# Mutating an antibody Fv against a Gordonia DUF3263 protein

The target is a DUF3263 domain-containing protein from Gordonia: MAERVDWSRERGAMLAFAMHWAPYGGGDPEDIWITFGISARTYFLRLQALLNQALPAGVDDDTWRRLQQLCADRLTTDPEVA

The starting Fv, with heavy (HC) and light (LC) chains each numbered sequentially: VH: QVQLQESGPGLVKPSETLSLTCTVSGGSISSGSSSWGWIRQPPGKGLEWIGSIEDEGNARYNPSLKSRVTISVDTSKNQFSLKMNSMTAADTAVYYCARYGVDLLGSARGFSGFLLGYWGQGTLVTVSS VL: QSALTQPPSVSGAPGQRVAISCTGSSANIGAGDYVHWYQQLPRTAPKLLIYGNSNRPSGVPDRFSGSQSGTSASLVITGLQPEDEADYFCQSYDRSLHAPVFGTGTKVTVL

Modelled complex:
């Protein structure tokens, strides 16, 4: 049963950015900084927290899981994020 | 709406250190994917970005000022601060604190290029002996 | 440090149209970095007017519009009003400086 999630505009922007850049490795640190004004590490930690919440309407499970995996990979293997 | 207010001395002697604090109200420094900045404007002149800090404590600085600037954050007081060493007459300016307007972006990436959505009222700092 | 170039001043009568150019380079606007516009009324802080080239935040009248092409951007004010008399600054991000850059500023005078 899907729970309705109230998204702040900040969280909506972060998800849109993540979905846009997912095919290209999830976003580079400079584009993250230009867009959000934070480090890539902070961005991916907050994205990971967002992705651990309920799946929003209109996003399929495969897309959500792919974002979760990409975020985990960036946090563990990317020296510019770690 | 988030509101920002600068506080600190209006007069600083040459070679001394400026210390300013920005108090945030109507929202939390640690509530989102936000960054907090300092900008200055010499009287009658343009705007210069000094630097910014995220609530995790990571700061970035204008390369031309980096050697003498420190920005810090105290999330328990909902404040962030500017320290600028070795002040000269050229540093006389109105100093603004600001917040990234990430909440203005909605669902669209790419509307940012350091979007400074919220500004304090500014505080004039005069460097004079 | 480079700045985005703006005309120092423009003027118009009430009800007229004025346009403010913002000229950058291949390192900023020409690299696809977005342009924001700030209005600064006399003795006040800058206030966000246009973001992401052409978007108006809530509370900004639709007589203000922005556009971008190539290495330049433009702010247009139609139906000019006395309260529009202010300084206007464009702002983008510069990839060579790794920092935001502001325009030189334009004073709008309402005749």
């Amino acid at each position: 049963m899907a729970e309705r999630v109230d998204w702040s505009r900040e969280r909506g922007a972060m998800l849109a950015f993540a979905m846009h850049w997912a095919p290209y490795g999830g976003g580079d640190p400079e584009d993250i900084w230009i867009t959000f004004g934070i480090s890539a590490r902070t961005y991916f930690l907050r994205l990971q927290a967002l992705l651990n919440q309920a799946l929003p309407a209109g996003v399929d499970d495969d897309t959500w899981r792919r974002l979760q995996q990409l975020c985990a990979d960036r946090l563990t293997t990317d020296p510019e994020v770690a | 709406q988030v509101q920002l207010q600068e506080s600190g001395p209006g007069l600083v002697k040459p070679s001394e250190t400026l210390s300013l604090t920005c108090t945030v109200s109507g929202g939390s420094i640690s509530s989102g994917s936000s960054s907090w900045g300092w900008i200055r404007q010499p009287p009658g002149k343009g705007l210069e970005w000094i630097g910014s800090i995220e609530d995790e404590g990571n700061a970035r600085y204008n390369p031309s000022l980096k050697s003498r600037v420190t920005i810090s954050v105290d999330t328990s007081k909902n404040q962030f601060s500017l320290k600028m060493n070795s002040m000269t007459a050229a540093d006389t300016a109105v100093y603004y604190c600001a917040r990234y307007g990430v909440d203005l972006l909605g669902s669209a990436r790419g509307f940012s290029g350091f979007l400074l959505g919220y500004w304090g009222q500014g505080t004039l700092v005069t460097v004079s002996s | 440090q480079s700045a985005l170039t703006q005309p120092p001043s423009v003027s118009g009568a009430p009800g007229q149209r004025v346009a403010i150019s913002c000229t950058g380079s291949s390192a900023n606007i020409g690299a696809g970095d977005y342009v924001h516009w700030y209005q600064q009324l006399p003795r006040t802080a800058p206030k966000l007017l246009i973001y992401g080239n052409s978007n108006r935040p809530s509370g900004v009248p639709d007589r203000f519009s922005g556009s971008q092409s190539g290495t330049s951007a433009s702010l247009v004010i139609t139906g000019l009003q006395p309260e529009d008399e202010a300084d206007y600054f464009c702002q983008s991000y510069d990839r060579s400086l790794h920092a935001p850059v502001f325009g030189t500023g334009t004073k709008v005078t309402v005749l």

Every structure and binding effect here is a computed prediction, and none has been measured.

## Round 1: HC S33R and LC Y93W

HC S33 in CDR-H1 grazes target E10, M14, F36, I38 and R46. LC Y93 in CDR-L3 hydrogen-bonds to target E30 and packs against E30, W33 and I34. Should this variant count as a downgrade?

Result: Yes, a large predicted downgrade, so the start remains the working design. No reliable pose emerges, and neither mutation can be singled out.

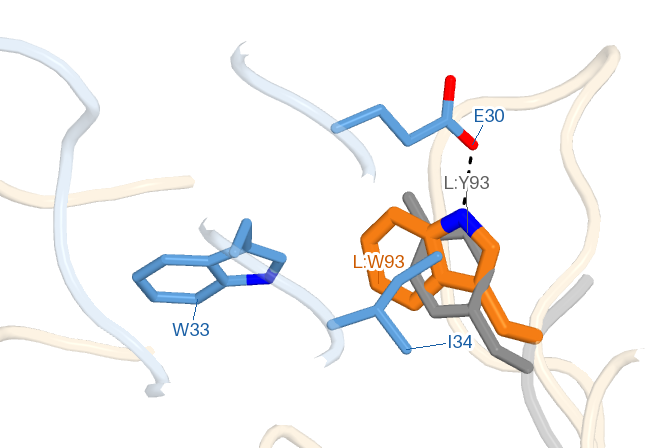
LC Y93W beside target E30, W33 and I34, with the old side chain gray, the new one orange and the target blue. Dashes in these pictures mark polar contacts in a single prediction; some don't hold up in repeat predictions, and the text doesn't count them.

## Round 2: HC F114W and LC R95N

HC F114 in CDR-H3 rests on target W33 and shares a backbone hydrogen bond with I34. LC R95 forms a salt bridge with target D31. What is the expected affinity change?

Result: A large predicted decrease, and the pair is dropped. The complex cannot be modelled confidently; crowding by tryptophan is one possible cause.

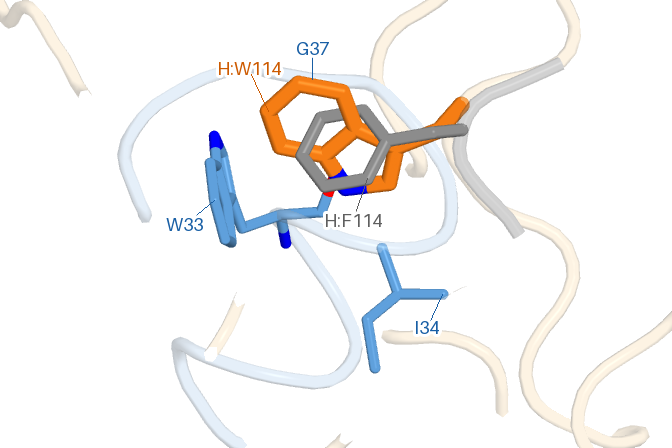
HC F114W overlaid on the earlier pose, near target W33, I34 and G37.

## Round 3: HC S34K

HC S34 in CDR-H1 hydrogen-bonds to target E10. Is lysine here any cause for concern?

Result: Yes, binding is predicted to worsen sharply, and serine stays. There is no dependable pose. Lysine complements the charge of target E10 but is probably too long for this spot.

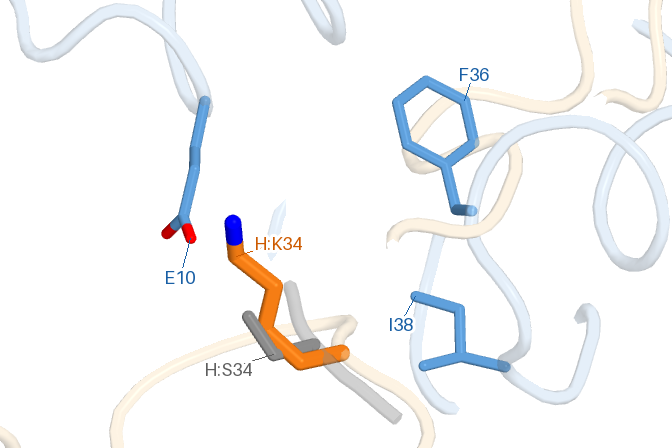
HC S34K overlaid on the earlier pose, near target E10, F36 and I38.

## Round 4: HC E54D and HC D55S

In CDR-H2, HC E54 lies against target I38 and hydrogen-bonds to S39 and T42, while HC D55 forms a salt bridge with target R46. What is the pair likely to do to binding?

Result: Likely diminish it greatly, so the working design is unchanged. The prediction yields no trustworthy contacts to explain why.

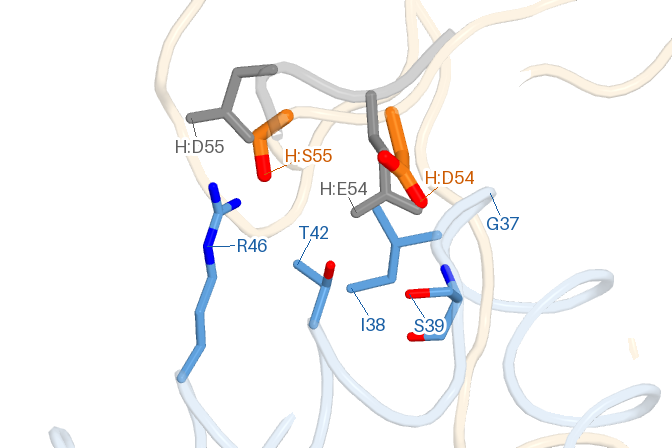
HC E54D and D55S overlaid on the earlier pose, near target I38, S39, T42 and R46.

## Round 5: HC V102R and LC Y93H

HC V102 in CDR-H3 packs against target E10 and F36. LC Y93 meets target E30, W33 and I34. Is this variant a downgrade from the working design?

Result: Yes, a predicted downgrade, and it is set aside. The pose is uncertain. Both mutations make packing residues more polar, which may suit these surfaces poorly.

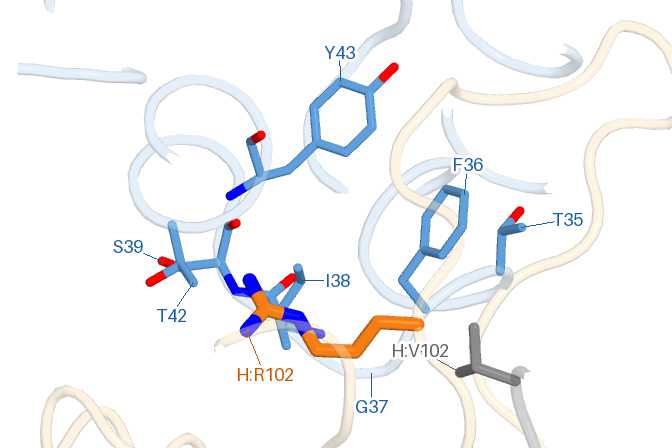
HC V102R overlaid on the earlier pose, near target T35, F36, G37 and I38.

## Round 6: HC S33I, HC S35G and HC D103E

HC S33 only brushes the target. HC S35 touches target G37 and hydrogen-bonds to its backbone, and HC D103 sits near the like charge of target E10. How is affinity expected to change?

Result: An increase is predicted, and this becomes the working design. HC I33 packs against target W7, E10, M14 and F36, HC G35 makes a backbone hydrogen bond with target F36, and HC E103 has no steady contact. HC V102 trades target E10 for A13, HC L104 reaches target A16 and HC F111 reaches target T35, while LC R95 loses its salt bridge.

Covering a hydrophobic patch, pairing backbones and easing repulsion could each help, but their shares cannot be separated.

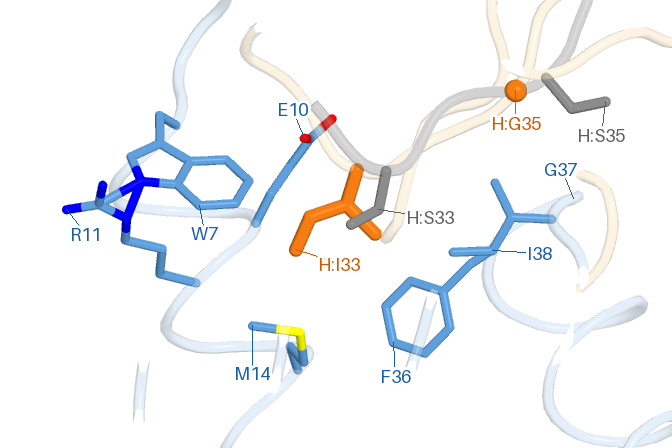
HC S33I and S35G beside target W7, E10, M14, F36 and G37.

## Round 7: HC V102R

HC V102 now sits against target A13, T35 and F36. Should arginine here worry us?

Result: Yes, predicted binding is far worse, and valine is kept. No convincing pose forms, perhaps because a long, charged side chain fits badly on this mostly nonpolar surface.

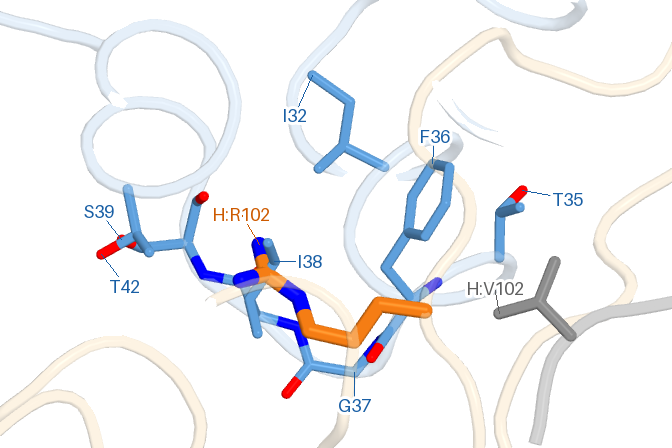
HC V102R overlaid on the earlier pose, near target I32, T35, F36 and G37.

## Round 8: HC R60Y

HC R60 in CDR-H2 lies against target W33. What is tyrosine likely to do to binding?

Result: Greatly diminish it, by the prediction, so arginine stays. The pose is unresolved. Arginine's flexible chain and flat, charged tip suit a tryptophan ring, and tyrosine may be unable to copy that fit.

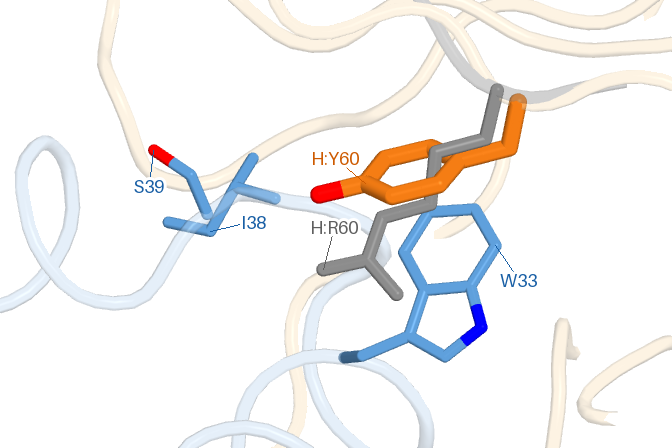
HC R60Y overlaid on the earlier pose, near target W33, I38 and S39.

## Round 9: LC H98S

LC H98 in CDR-L3 hydrogen-bonds to target E30 and, through its backbone, to target W33. Should the serine variant be considered a downgrade?

Result: Yes, a large predicted downgrade, and it is discarded. No reliable complex is available, but serine is plausibly too short to reach target E30.

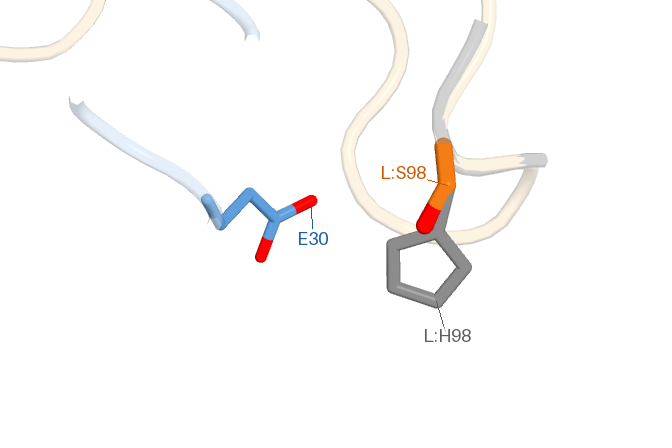
LC H98S overlaid on the earlier pose, near target E30.

## Round 10: HC S31Y, HC G35H and HC F114M

HC S31 skims target E3 and W7. HC G35 and F114 bond to the target backbone at F36 and I34 respectively, and HC F114 also packs against target W33. What affinity change is expected?

Result: A steep predicted decrease, and all three are dropped. Histidine may lack room where glycine sits, but without a credible pose the cause stays open.

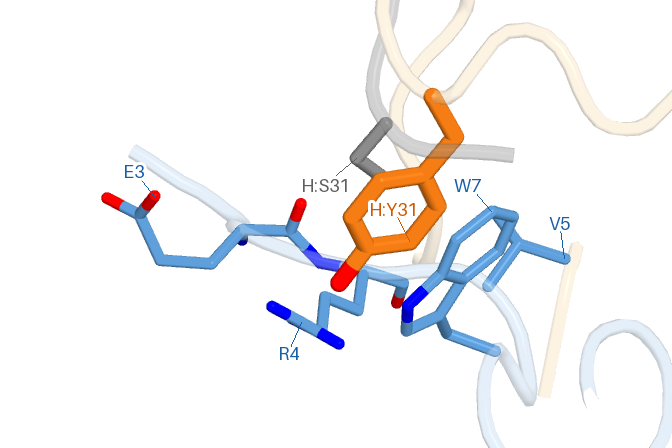
HC S31Y overlaid on the earlier pose, near target E3, R4, V5 and W7.

## Round 11: HC F114Y

HC F114 still contacts target W33 and I34, and tyrosine adds a hydroxyl to its ring. Is there reason to worry about binding?

Result: Yes, it is predicted to worsen greatly, so phenylalanine remains. The Fv cannot be placed confidently, which suggests the site lacks either room or a partner for the hydroxyl.

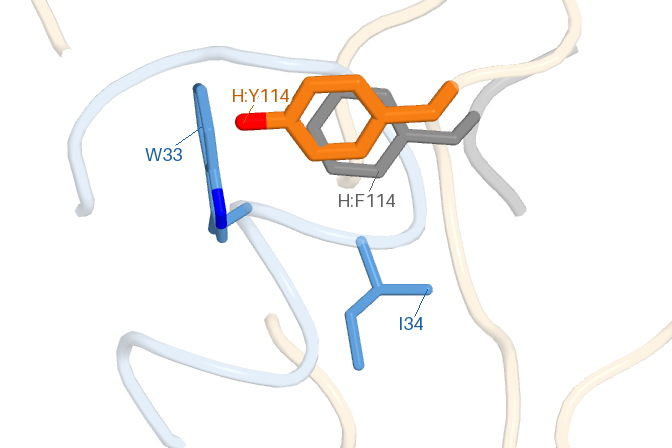
HC F114Y overlaid on the earlier pose, near target W33 and I34.

## Round 12: HC S34M and HC F111Y

HC S34 hydrogen-bonds to target E10, and HC F111 in CDR-H3 lies on target A16, F17 and T35. What is the likely effect on binding?

Result: Predicted binding falls a long way, and neither mutation is kept. The pose is uncertain. As in round 3, a long side chain replaces the small hydroxyl of HC S34, though HC F111Y could also be responsible.

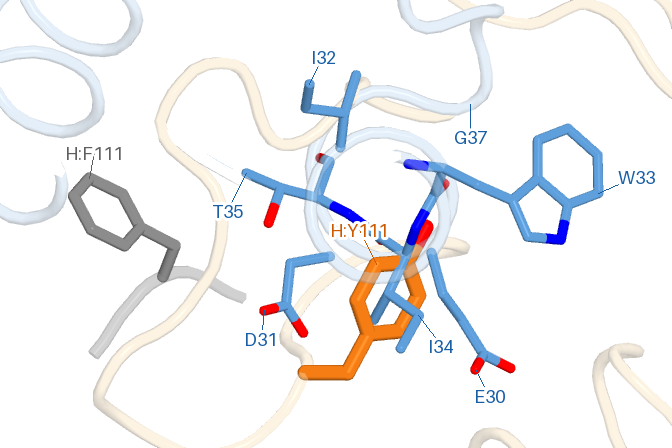
HC F111Y overlaid on the earlier pose, near target D31, W33, I34 and T35.

## Round 13: HC E54D and HC G110P

HC E54 packs against target I38 and T42 and hydrogen-bonds to S39 and T42. HC G110 in CDR-H3 has no lasting target contact. Does this variant count as a downgrade?

Result: No, a predicted upgrade, and it becomes the working design. HC D54 keeps the glutamate's contacts, and HC P110 packs against target H20. HC N58 gains packing and a hydrogen bond at target S39, HC E56 meets target R46, and HC V102 leaves target A13.

The shorter acid may draw CDR-H2 closer, and proline may stiffen CDR-H3, but neither is tested alone. HC E54D, also part of round 4, is evidently acceptable in this setting.

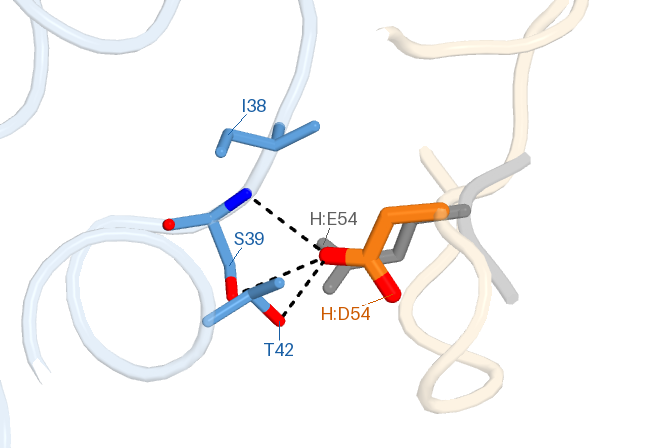
HC E54D beside target I38, S39 and T42.

## Round 14: HC G113L

HC G113 in CDR-H3 lightly touches target I34 and T35. What is the expected change in affinity?

Result: A predicted decrease, so glycine stays. HC L113 packs against target I34 and HC V102 regains target A13. However, HC E56 leaves target R46, and LC H98 loses its backbone bond to target W33. The added bulk may unsettle the fit elsewhere.

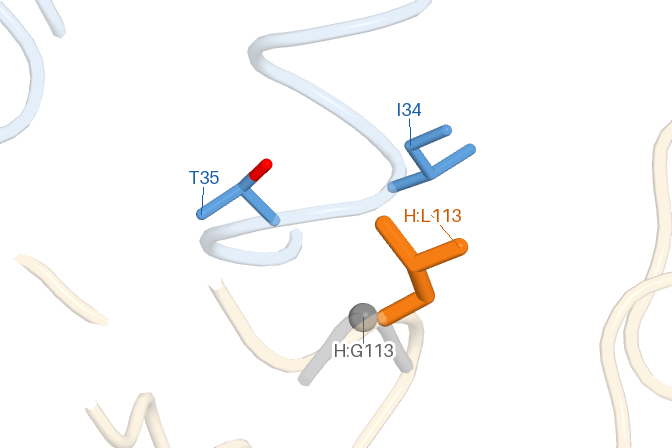
HC G113L beside target I34 and T35.

## Round 15: HC R60I and HC V102L

HC R60 rests on target W33, and HC V102 on target F36. Should this pair concern us?

Result: Yes, binding is predicted to worsen, and the working design stands. HC I60 still meets target W33, HC L102 meets target E10 and F36, HC Y100 gains packing on target F36, and LC R95 regains its salt bridge.

Against that, HC E56 loses target R46, HC L104 loses target A16, and LC H98 loses its bond to target W33. These losses may outweigh the gains, though neither mutation can be blamed individually.

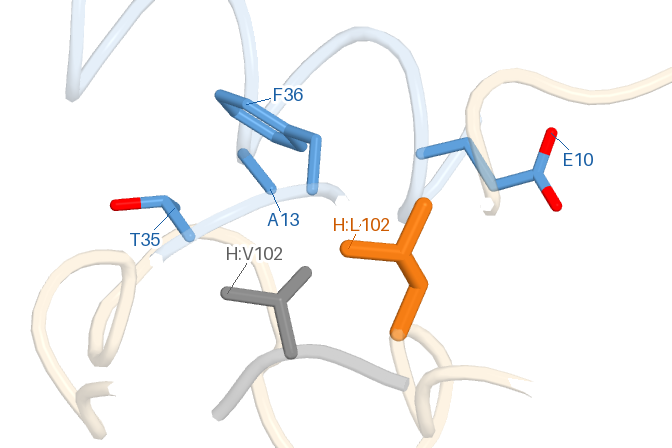
HC V102L beside target E10, A13, T35 and F36.

## Round 16: HC R60Y and HC F114L

Both old residues pack against target W33, and HC F114 also packs and bonds with target I34. What are these mutations likely to do to binding?

Result: A large loss is predicted, and the pair is dropped. The pose shifts: HC Y60 has no stable contact, and HC L114 keeps only its packing on target I34. HC E56, N58 and L104 lose contacts with target R46, T42 and A16 respectively. Releasing target W33 probably matters, although round 8 shows that HC R60Y alone might suffice.

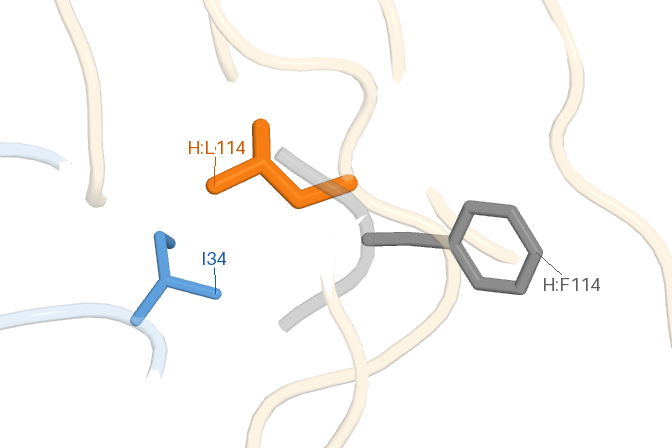
HC F114L beside target I34, with the old binder overlaid on the new pose.

## Round 17: HC Y100H

HC Y100 in CDR-H3 now makes only glancing contact with target F36 and G37. Should histidine be considered a downgrade?

Result: No, a predicted upgrade, and it joins the working design. HC H100 packs against target W33, F36 and G37. Target W33 also gains packing from HC S52 and a hydrogen bond from LC Y93, while losing its bond to LC H98. HC V102 regains target A13, and HC F114 stops packing against target I34. The smaller ring probably lets the Fv settle more snugly around target W33.

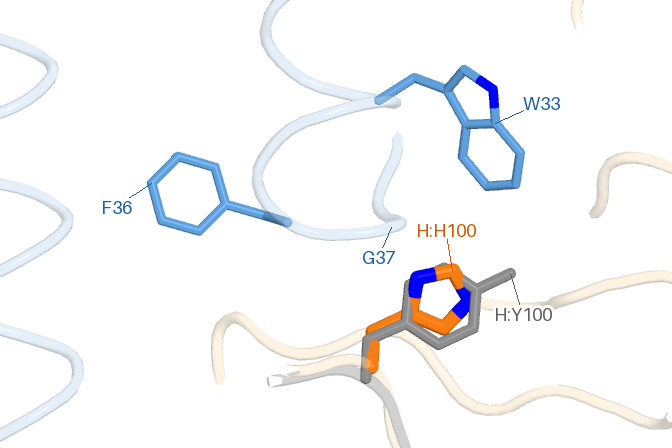
HC Y100H beside target W33, F36 and G37.

## Round 18: HC D55G and HC F111H

HC D55 forms a salt bridge with target R46, and HC F111 covers target A16, F17, H20 and T35. What affinity change should we expect?

Result: None to speak of is predicted, and the working design is retained. HC G55 scarcely reaches target R46, and HC H111 moves to target I34. Packing is lost between HC H100 and target W33, and between LC H98 and target E30. New contacts may compensate: the backbones of HC S30 and I33 bond to target R46 and E10 respectively, and HC E56 meets target L45.

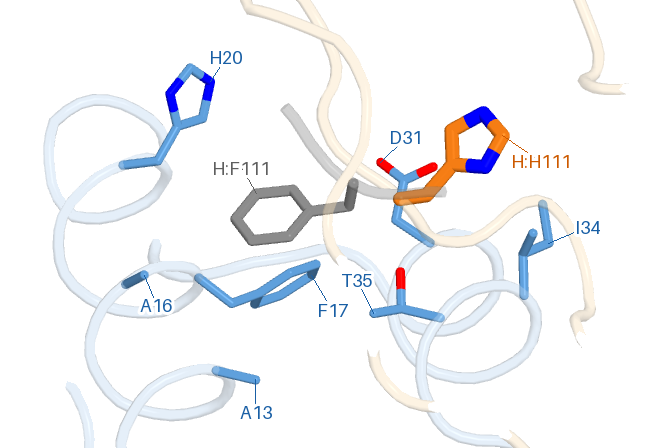
HC F111H beside target A16, F17, H20, I34 and T35.

## The final design

The best design comes from round 17 and carries HC S33I, S35G, E54D, Y100H, D103E and G110P: VH: QVQLQESGPGLVKPSETLSLTCTVSGGSISSGISGWGWIRQPPGKGLEWIGSIDDEGNARYNPSLKSRVTISVDTSKNQFSLKMNSMTAADTAVYYCARHGVELLGSARPFSGFLLGYWGQGTLVTVSS VL: QSALTQPPSVSGAPGQRVAISCTGSSANIGAGDYVHWYQQLPRTAPKLLIYGNSNRPSGVPDRFSGSQSGTSASLVITGLQPEDEADYFCQSYDRSLHAPVFGTGTKVTVL

It is predicted to bind far better than the start, and its interface is modelled with confidence.

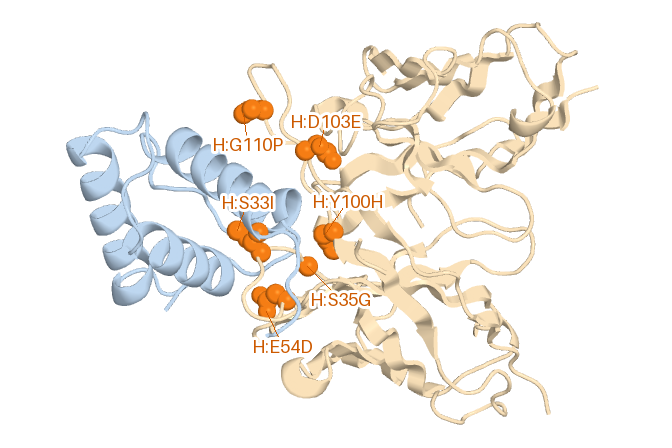
The whole final complex, with the target pale blue, the binder pale orange and the side chains that differ from the start as orange spheres.

## What this target wants

The predictions favor a close fit around target W33 through G37. That means arginine at HC 60, phenylalanine at HC 114 and histidine at HC 100, the only gain traced to a single mutation. Glycine suits HC 35 and 113, while LC Y93 and H98 supply hydrogen bonds to target E30.

The favored designs also put nonpolar side chains along the helix from target W7 to H20: HC I33, V102, L104, P110 and F111. Polar partners complete the interface, with HC S34 and R99 at target E10, and HC D54 and N58 at target S39 and T42. HC D55 and F111 look more negotiable, since replacing them together leaves predicted binding about level.

The predictions argue against long, charged side chains at HC 34 and 102, tyrosine at HC 60 or 114, leucine at HC 113, and shortening LC H98 to serine. An opposite charge or an extra contact seems to help only when the side chain also fits.